A methionine, greasy and flexible among mostly polar and acidic neighbours, is the most distinctive residue of this site on a DJ-1 family protein from Eubacteriales. The site combines two helical stretches with adjoining loops, and the binder is a helical miniprotein of 73 residues.

Target sequence: MRVAVYFGTGYEEIEALSVVDILRRGKVEVTMVGVSGKTVVSSRGISVNMDKTIDEVDHTKVDMIVLPGGVPGINHLEENSMLIEQLRCFKEQHKWIAAICAAPSILGKHGLLKGETATCYPGYENELIGCQYSEEGVVLSNHVVTGKGAGYSISFAFKLLEIIKGEIVAGEVKKGMLIADK

Starting binder: SLEEYFAASGMTPASLKRFARLNARAFVSFIERLMERYGLSPGDLSPQQLALYEFAKAKAREERRRRRRRRRQ

The predicted pose of the binder on its target:
Amino acid sequence: MRVAVYFGTGYEEIEALSVVDILRRGKVEVTMVGVSGKTVVSSRGISVNMDKTIDEVDHTKVDMIVLPGGVPGINHLEENSMLIEQLRCFKEQHKWIAAICAAPSILGKHGLLKGETATCYPGYENELIGCQYSEEGVVLSNHVVTGKGAGYSISFAFKLLEIIKGEIVAGEVKKGMLIADK
Amino acid sequence: SLEEYFAASGMTPASLKRFARLNARAFVSFIERLMERYGLSPGDLSPQQLALYEFAKAKAREERRRRRRRRRQ
């Protein structure tokens, strides 16, 4: 299973890079995709070089799209028409979509959460159009995974790893990272 | 106009060609939504836009056929 993580200027680096780091520890093929160019600056001024720009990605070979939060990061994600059309294609094809923090609002605004259970950063709930809102930190609903915010970045990334590689691989990565049992 | 939209969105002719080639289904949906938004038909597209649109439609049909064959196994 191949994963693409999308970066717009002002992305939340803990949310984005926790997914990249943890999935790569589990030997998942992860592409860092820039929607604001090949080098993308985080909301806290951290510059990261992308693997590809979005127009260079063949999404027929991607199994999961991951949307980190961050402002204005989510604005740059939502303004990218290529990304929005890919999200629609993924939903229609029952492929995986994951979003954390404010990013679930992108899914809600574009009708991709209808009939789903989802969470988001406090204050964005009204933008999750058609969903049943959940207070849980990480929510799996069909092929959609949502996370509440940066403090849940590690839990969110491990939920994705579990979906992709199973509980045994996820457990091995947790042990290697010294994730506490309790 | 479509040209104004592409310029404002930072889309170059090269990036549009890559989009259509690598993501034909999404590109078709993208163009069709823009045409609907601006009240356009395929006859209103430039020769280059029309060629790219027709290319992407043909490729999207081919990709759909391959996906159906894989599901039948």

None of these binders has been made or assayed, so every structure and binding effect described here is a prediction. The starting design has no reliable pose on the target. Each variant is built on the running best and compared with it, and all mutations are in the binder.

## Variant 1: F19E

F19E, in the binder's second helix, is expected to hurt. It trades an aromatic ring for a negative charge, but neither design docks convincingly, so contacts cannot explain the difference. The starting design remains the running best.

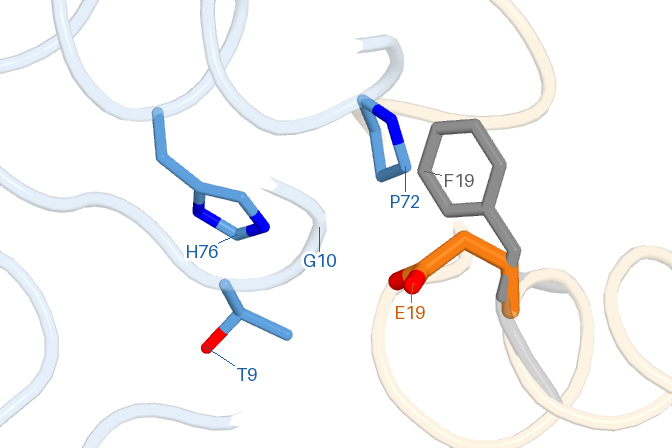
F19E near target Thr9, Gly10, Pro72 and His76, with the old binder laid onto the new pose, the old side chain gray, the new one orange and target residues blue. Each close-up shows one of several predicted models, with close polar atoms joined by dashes; the discussion ignores those that don't recur across predictions.

## Variant 2: A26V and Q48S

Together, A26V in the third helix and Q48S in the fourth come out ahead in the prediction. The binder now has a defined pose, with Val26 resting against the target's Glu85, Gln86 and Cys89. Ser48 has no lasting contact with the target.

Valine offers more nonpolar surface than alanine, which plausibly suits the cysteine and the hydrocarbon stems of its neighbours. The mutations are not tried separately, however, so neither can take the credit. Both are carried into the new running best.

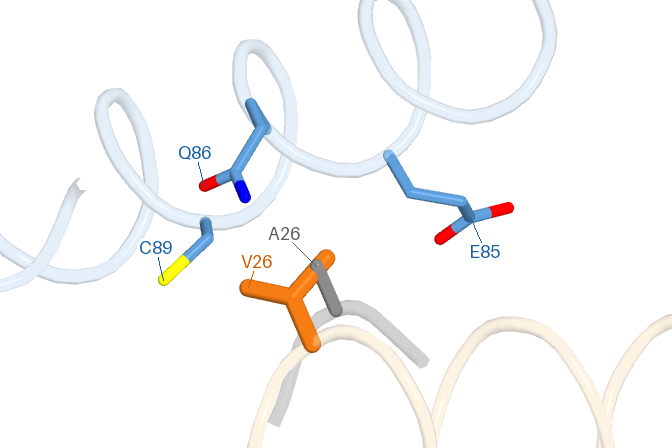
A26V beside target Glu85, Gln86 and Cys89.

## Variant 3: F19E

On this new background, F19E is strongly disfavored by the calculation. The binder's Phe19 lies against the target's Met82, a natural pairing of an aromatic ring with a sulfur-bearing side chain. With glutamate, the pose becomes uncertain. The likely cost is a lost hydrophobic contact, along with a charge that would have to shed water to occupy the same place.

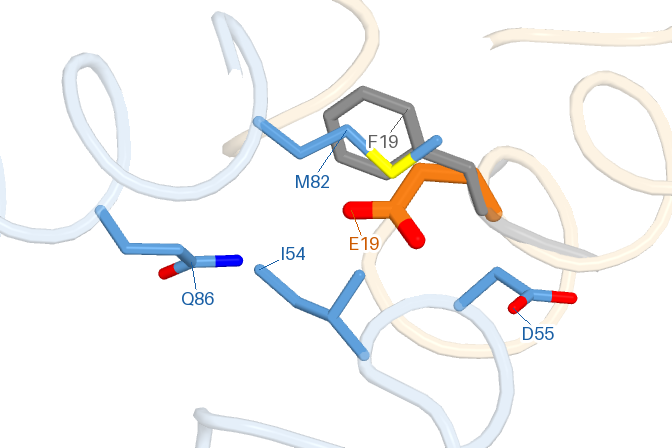
F19E laid onto the earlier pose, near target Ile54, Asp55, Met82 and Gln86.

## Variant 4: R18M and L22I

The variant carrying R18M and L22I, both in the second helix, is predicted to bind much more weakly. In the running best, Arg18 forms a salt bridge with the target's Asp55, and Leu22 lies along the target's Glu56, Val57 and Asp58. The variant has no dependable pose.

Methionine cannot replace the charge pairing, and isoleucine branches closer to the backbone than leucine, which may spoil the fit. Either or both could be responsible.

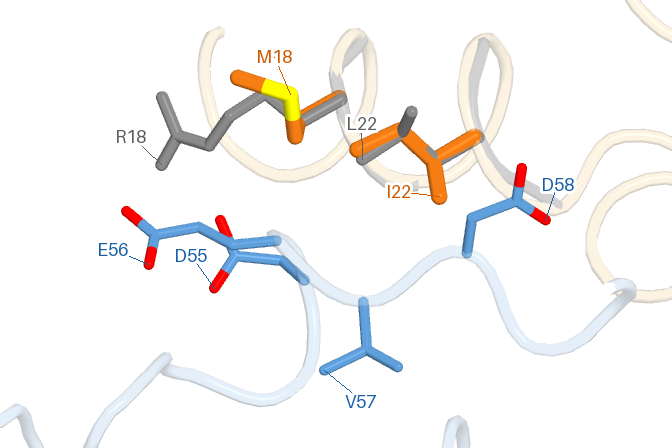
R18M and L22I laid onto the earlier pose, near target Asp55, Glu56, Val57 and Asp58.

## Variant 5: F30M

F30M, in the third helix, is expected to help greatly. Phe30 contacts the target's Ser81 and Glu85, and Met30 keeps these while also reaching Met82. In the binder's first helix, Tyr5 now settles against Ser81 and hydrogen bonds to the target backbone at Glu79 and Ser81.

A slender, flexible methionine probably follows this surface better than a rigid ring, letting the first helix seat as well. Met30 joins Val26 and Ser48 in the running best.

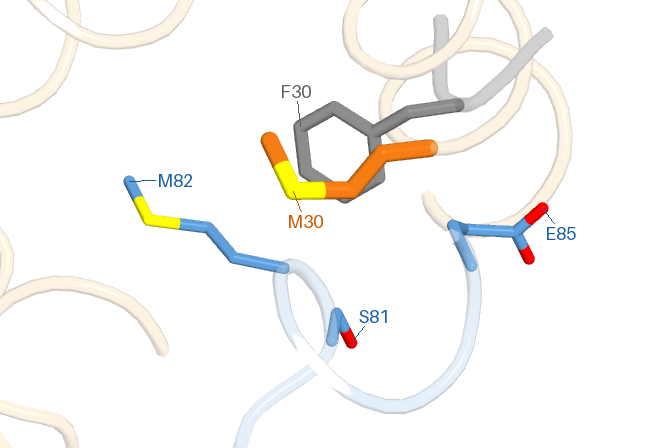
F30M beside target Ser81, Met82 and Glu85.

## Variant 6: F19E and L22N

Combining F19E with L22N leaves the design far behind in the prediction. In the running best, Phe19 now spans the target's Asp55, Met82 and Gln86, while Leu22 still covers Glu56 through Asp58. The variant makes both side chains polar and no longer docks reliably. Stripping hydrophobic surface from one face of the helix is a likely cause, though the share due to Asn22 is unknown.

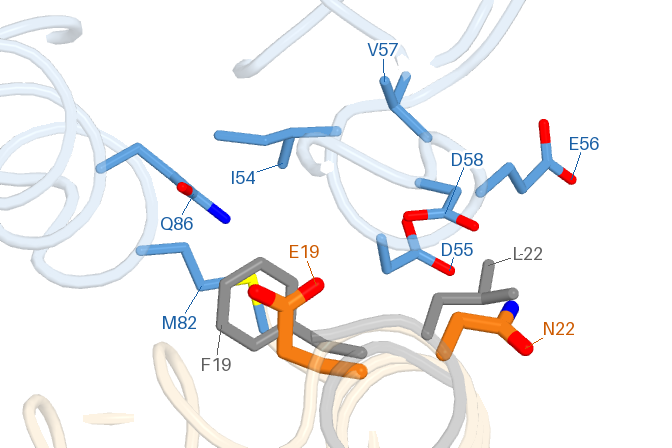
F19E and L22N laid onto the earlier pose, near target Ile54 through Asp58, Met82 and Gln86.

## Variant 7: F19E and S29R

The calculation heavily disfavors F19E paired with S29R. Ser29, in the binder's third helix, only grazes the target's Glu85, and an arginine could in principle pair with that acid. No credible pose emerges to show it. Removing the Phe19 ring from Met82 may be explanation enough, so this variant says little about Arg29.

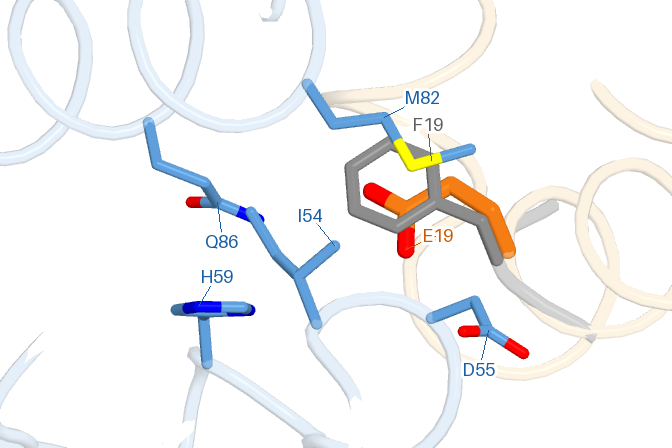
F19E laid onto the earlier pose, near target Ile54, Asp55, His59, Met82 and Gln86.

## Variant 8: F19W

With F19W, the binder is predicted to bind more weakly. Trp19 keeps the contacts with the target's Asp55 and Met82 but gives up Gln86. The binder's Ser9 gains a hydrogen bond to Ser81, and its Met11 moves against the same residue. In exchange, Tyr5 loses its hydrogen bonds to the target backbone, and Met30 leaves Ser81.

An aromatic ring preserves a pose where glutamate does not, but the larger indole seems to shift the binder. Phe19 stays.

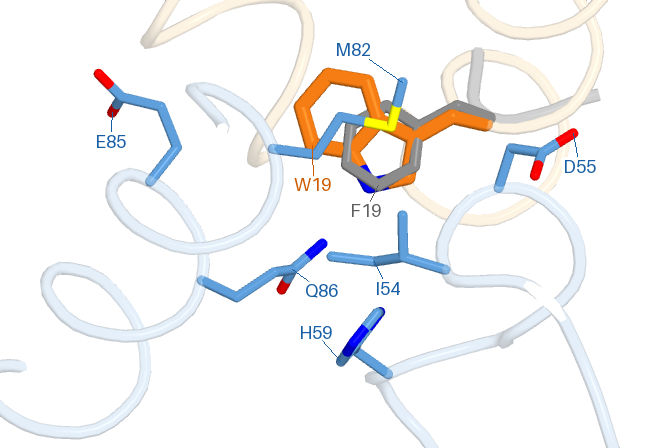
F19W among target Ile54, Asp55, His59, Met82, Glu85 and Gln86.

## Variant 9: R67K

R67K makes essentially no difference to the prediction. Neither arginine nor lysine at this position in the fourth helix holds a contact with the target, and the positive charge is conserved. The running best keeps Arg67.

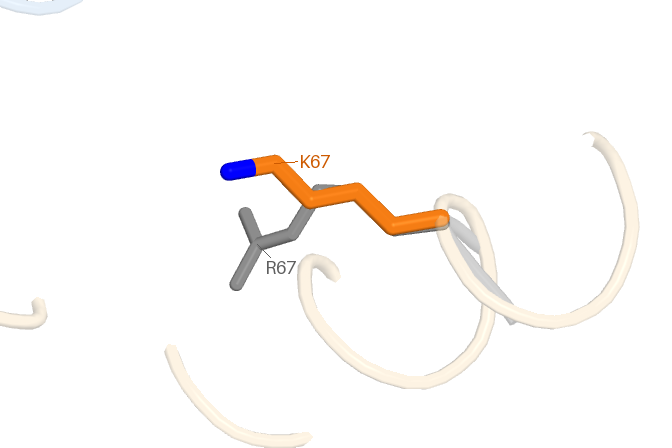
R67K, with no target residue close enough to be drawn.

## Variant 10: S29R and L34H

S29R and L34H, both in the third helix, are together expected to hurt badly. Where Ser29 only brushes the target's Glu85, Arg29 lies against Glu85 and Cys89 and forms salt bridges with Glu85 and Glu92. The binder's Met11 also gains contact with Asp55. However, His34 loses the faint contact of Leu34 with Ser81, and Tyr5 loses its hydrogen bonds to Glu79 and Ser81.

Exposed salt bridges compete with water and often add little, so they may not make up for unseating Tyr5. Which mutation causes the shift is unresolved.

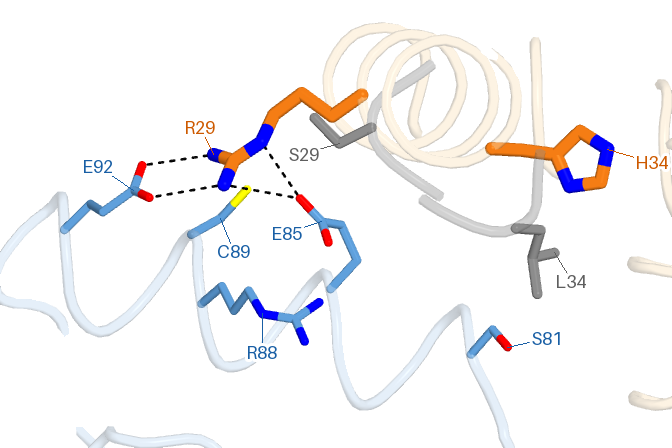
S29R and L34H near target Ser81, Glu85, Arg88, Cys89 and Glu92.

## Variant 11: M30V

M30V comes out far behind in the prediction. Val30 touches the same target residues as Met30, namely Ser81, Met82 and Glu85, and the only contact lost is between the binder's Phe19 and Gln86. That hardly accounts for so large a drop. Short, branched valine may fill the space less completely, and it is also less comfortable in a helix than methionine.

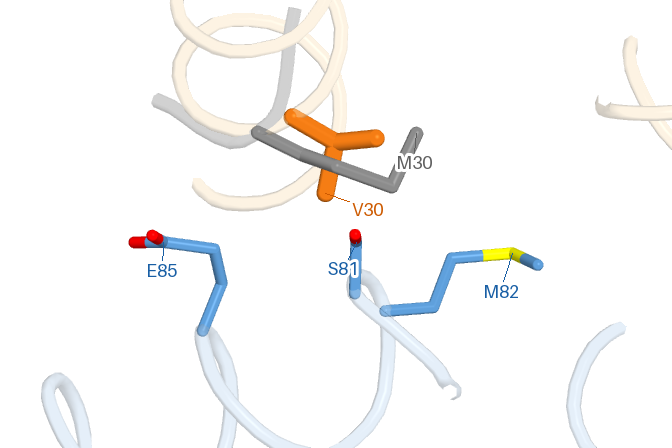
M30V beside target Ser81, Met82 and Glu85.

## Variant 12: F19E

Made alone on the Met30 background, F19E is predicted to weaken binding sharply. The packing of Phe19 against the target's Asp55, Met82 and Gln86 disappears along with any clear pose. Glutamate would set a negative charge beside both a hydrophobic residue and another acid, a probable mismatch. This mutation is thus sufficient for a drop like those in variants 6 and 7.

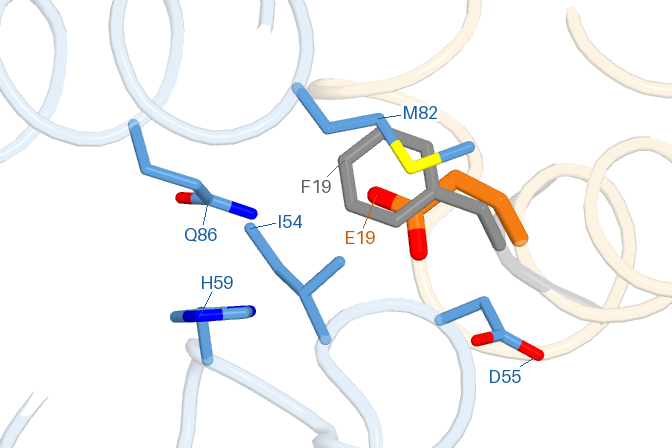
F19E laid onto the earlier pose, near target Ile54, Asp55, His59, Met82 and Gln86.

## Variant 13: S15E and L34F

The pair S15E and L34F is disfavored by a wide margin in the calculation. Ser15, in the binder's second helix, sits against the target's Asp55, while Leu34 just skims Ser81. The variant finds no settled pose. Glu15 could crowd or repel Asp55, and Phe34 could be too bulky near Ser81, but their effects cannot be separated.

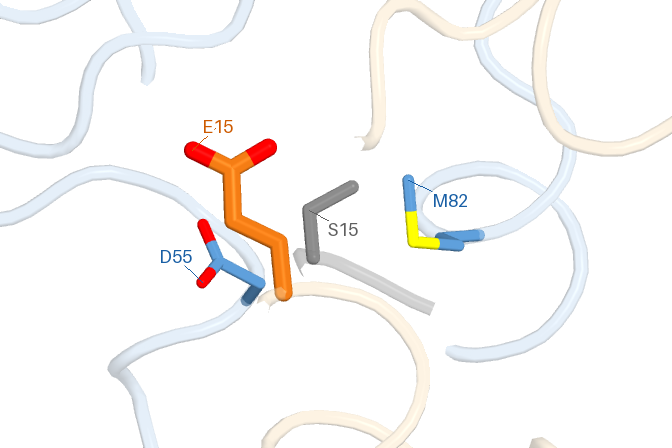
S15E near target Asp55 and Met82.

## Variant 14: L22Y and R33Q

A large loss of binding is predicted for L22Y with R33Q. Leu22 fits along the target's Glu56 through Asp58. Arg33, in the binder's third helix, forms a salt bridge with Glu85 and also lies against the like-charged Arg88. After the mutations, the pose is uncertain.

Glutamine would relieve the repulsion but forfeit the salt bridge, and tyrosine may be too large for the place of leucine. Neither can be singled out.

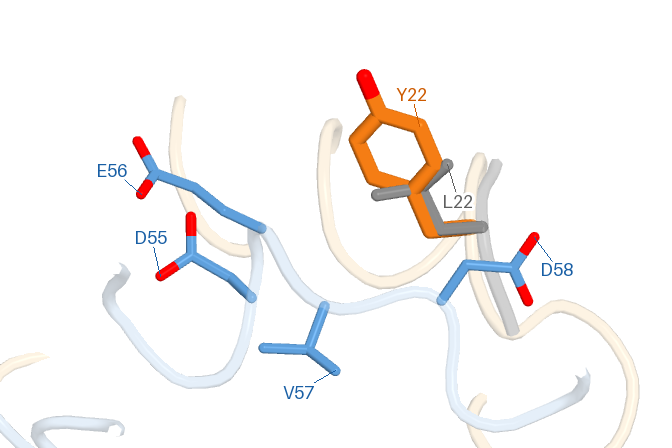
L22Y near target Asp55, Glu56, Val57 and Asp58.

## Variant 15: S15K

S15K is expected to hurt severely. Like serine, Lys15 contacts the target's Asp55, but it forms no salt bridge despite the opposite charge. The binder's Phe19 also slips off Gln86.

These small changes explain the result only in part. Since variants with either charge at position 15 fare poorly, limited room is a more plausible reading than a preference for one charge.

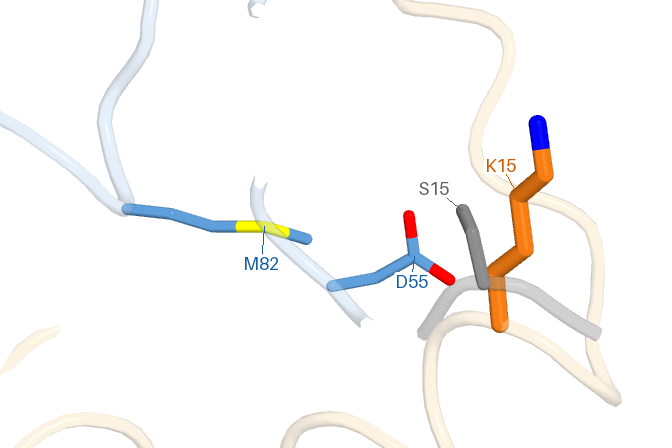
S15K near target Asp55 and Met82.

## Variant 16: N23Y

The prediction puts N23Y far behind the running best. Asn23, in the loop between the binder's second and third helices, hydrogen bonds to the target backbone at Val57 and His59 and to the side chains of His59 and Gln86. With tyrosine, no reliable pose remains. A compact amide can donate and accept hydrogen bonds at close range, an arrangement that a long phenol is unlikely to reproduce.

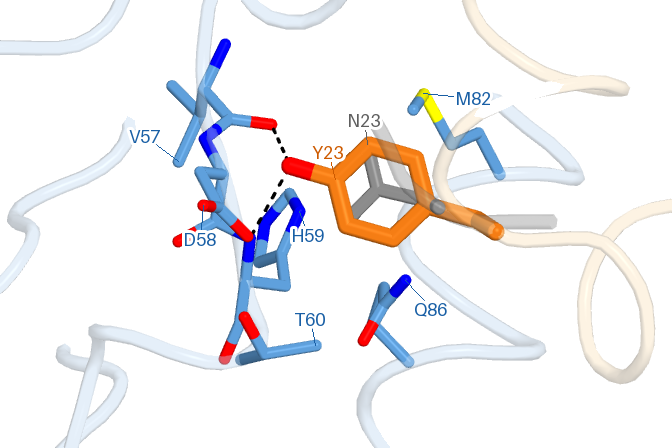
N23Y near target Val57, Asp58, His59, Thr60, Met82 and Gln86.

## What the target wants

The best design overall is variant 5, carrying A26V, F30M and Q48S. It comes out far ahead of the start in the prediction, and its modelled interface is confident.

Final binder: SLEEYFAASGMTPASLKRFARLNARVFVSMIERLMERYGLSPGDLSPSQLALYEFAKAKAREERRRRRRRRRQ

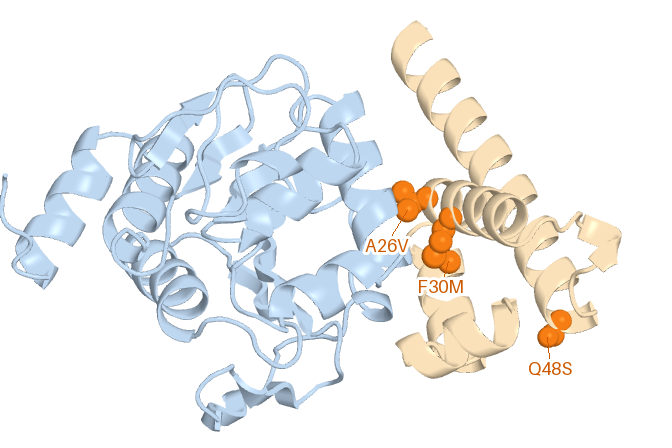
The final complex, with the target pale blue, the binder pale orange and the side chains that differ from the start shown as orange spheres.

The predictions favor well-fitted hydrophobic side chains around the target's Met82. Binder position 19 prefers phenylalanine to tryptophan and especially to glutamate, and position 30 prefers methionine to phenylalanine or valine. Met11 adds packing against Asn80 and Met82. Val26 near Cys89 and Leu22 along Glu56 through Asp58 extend the interface, though both are only changed alongside other mutations.

Around this core, the calculations favor an amide at binder position 23 and a small residue such as serine at position 15. The Tyr5 hydrogen bonds to the target backbone at Glu79 and Ser81 accompany the best design, and the salt bridges from Arg18 to Asp55 and from Arg33 to Glu85 look worth keeping, although none of these residues is mutated alone.

The predictions argue against an acid at position 19, extra bulk at positions 15, 19 and 23, and new salt bridges gained at the expense of the existing fit. Acidic as the site is, neither added positive charge nor a greasier side chain is reliably favored, and shape appears to matter at least as much.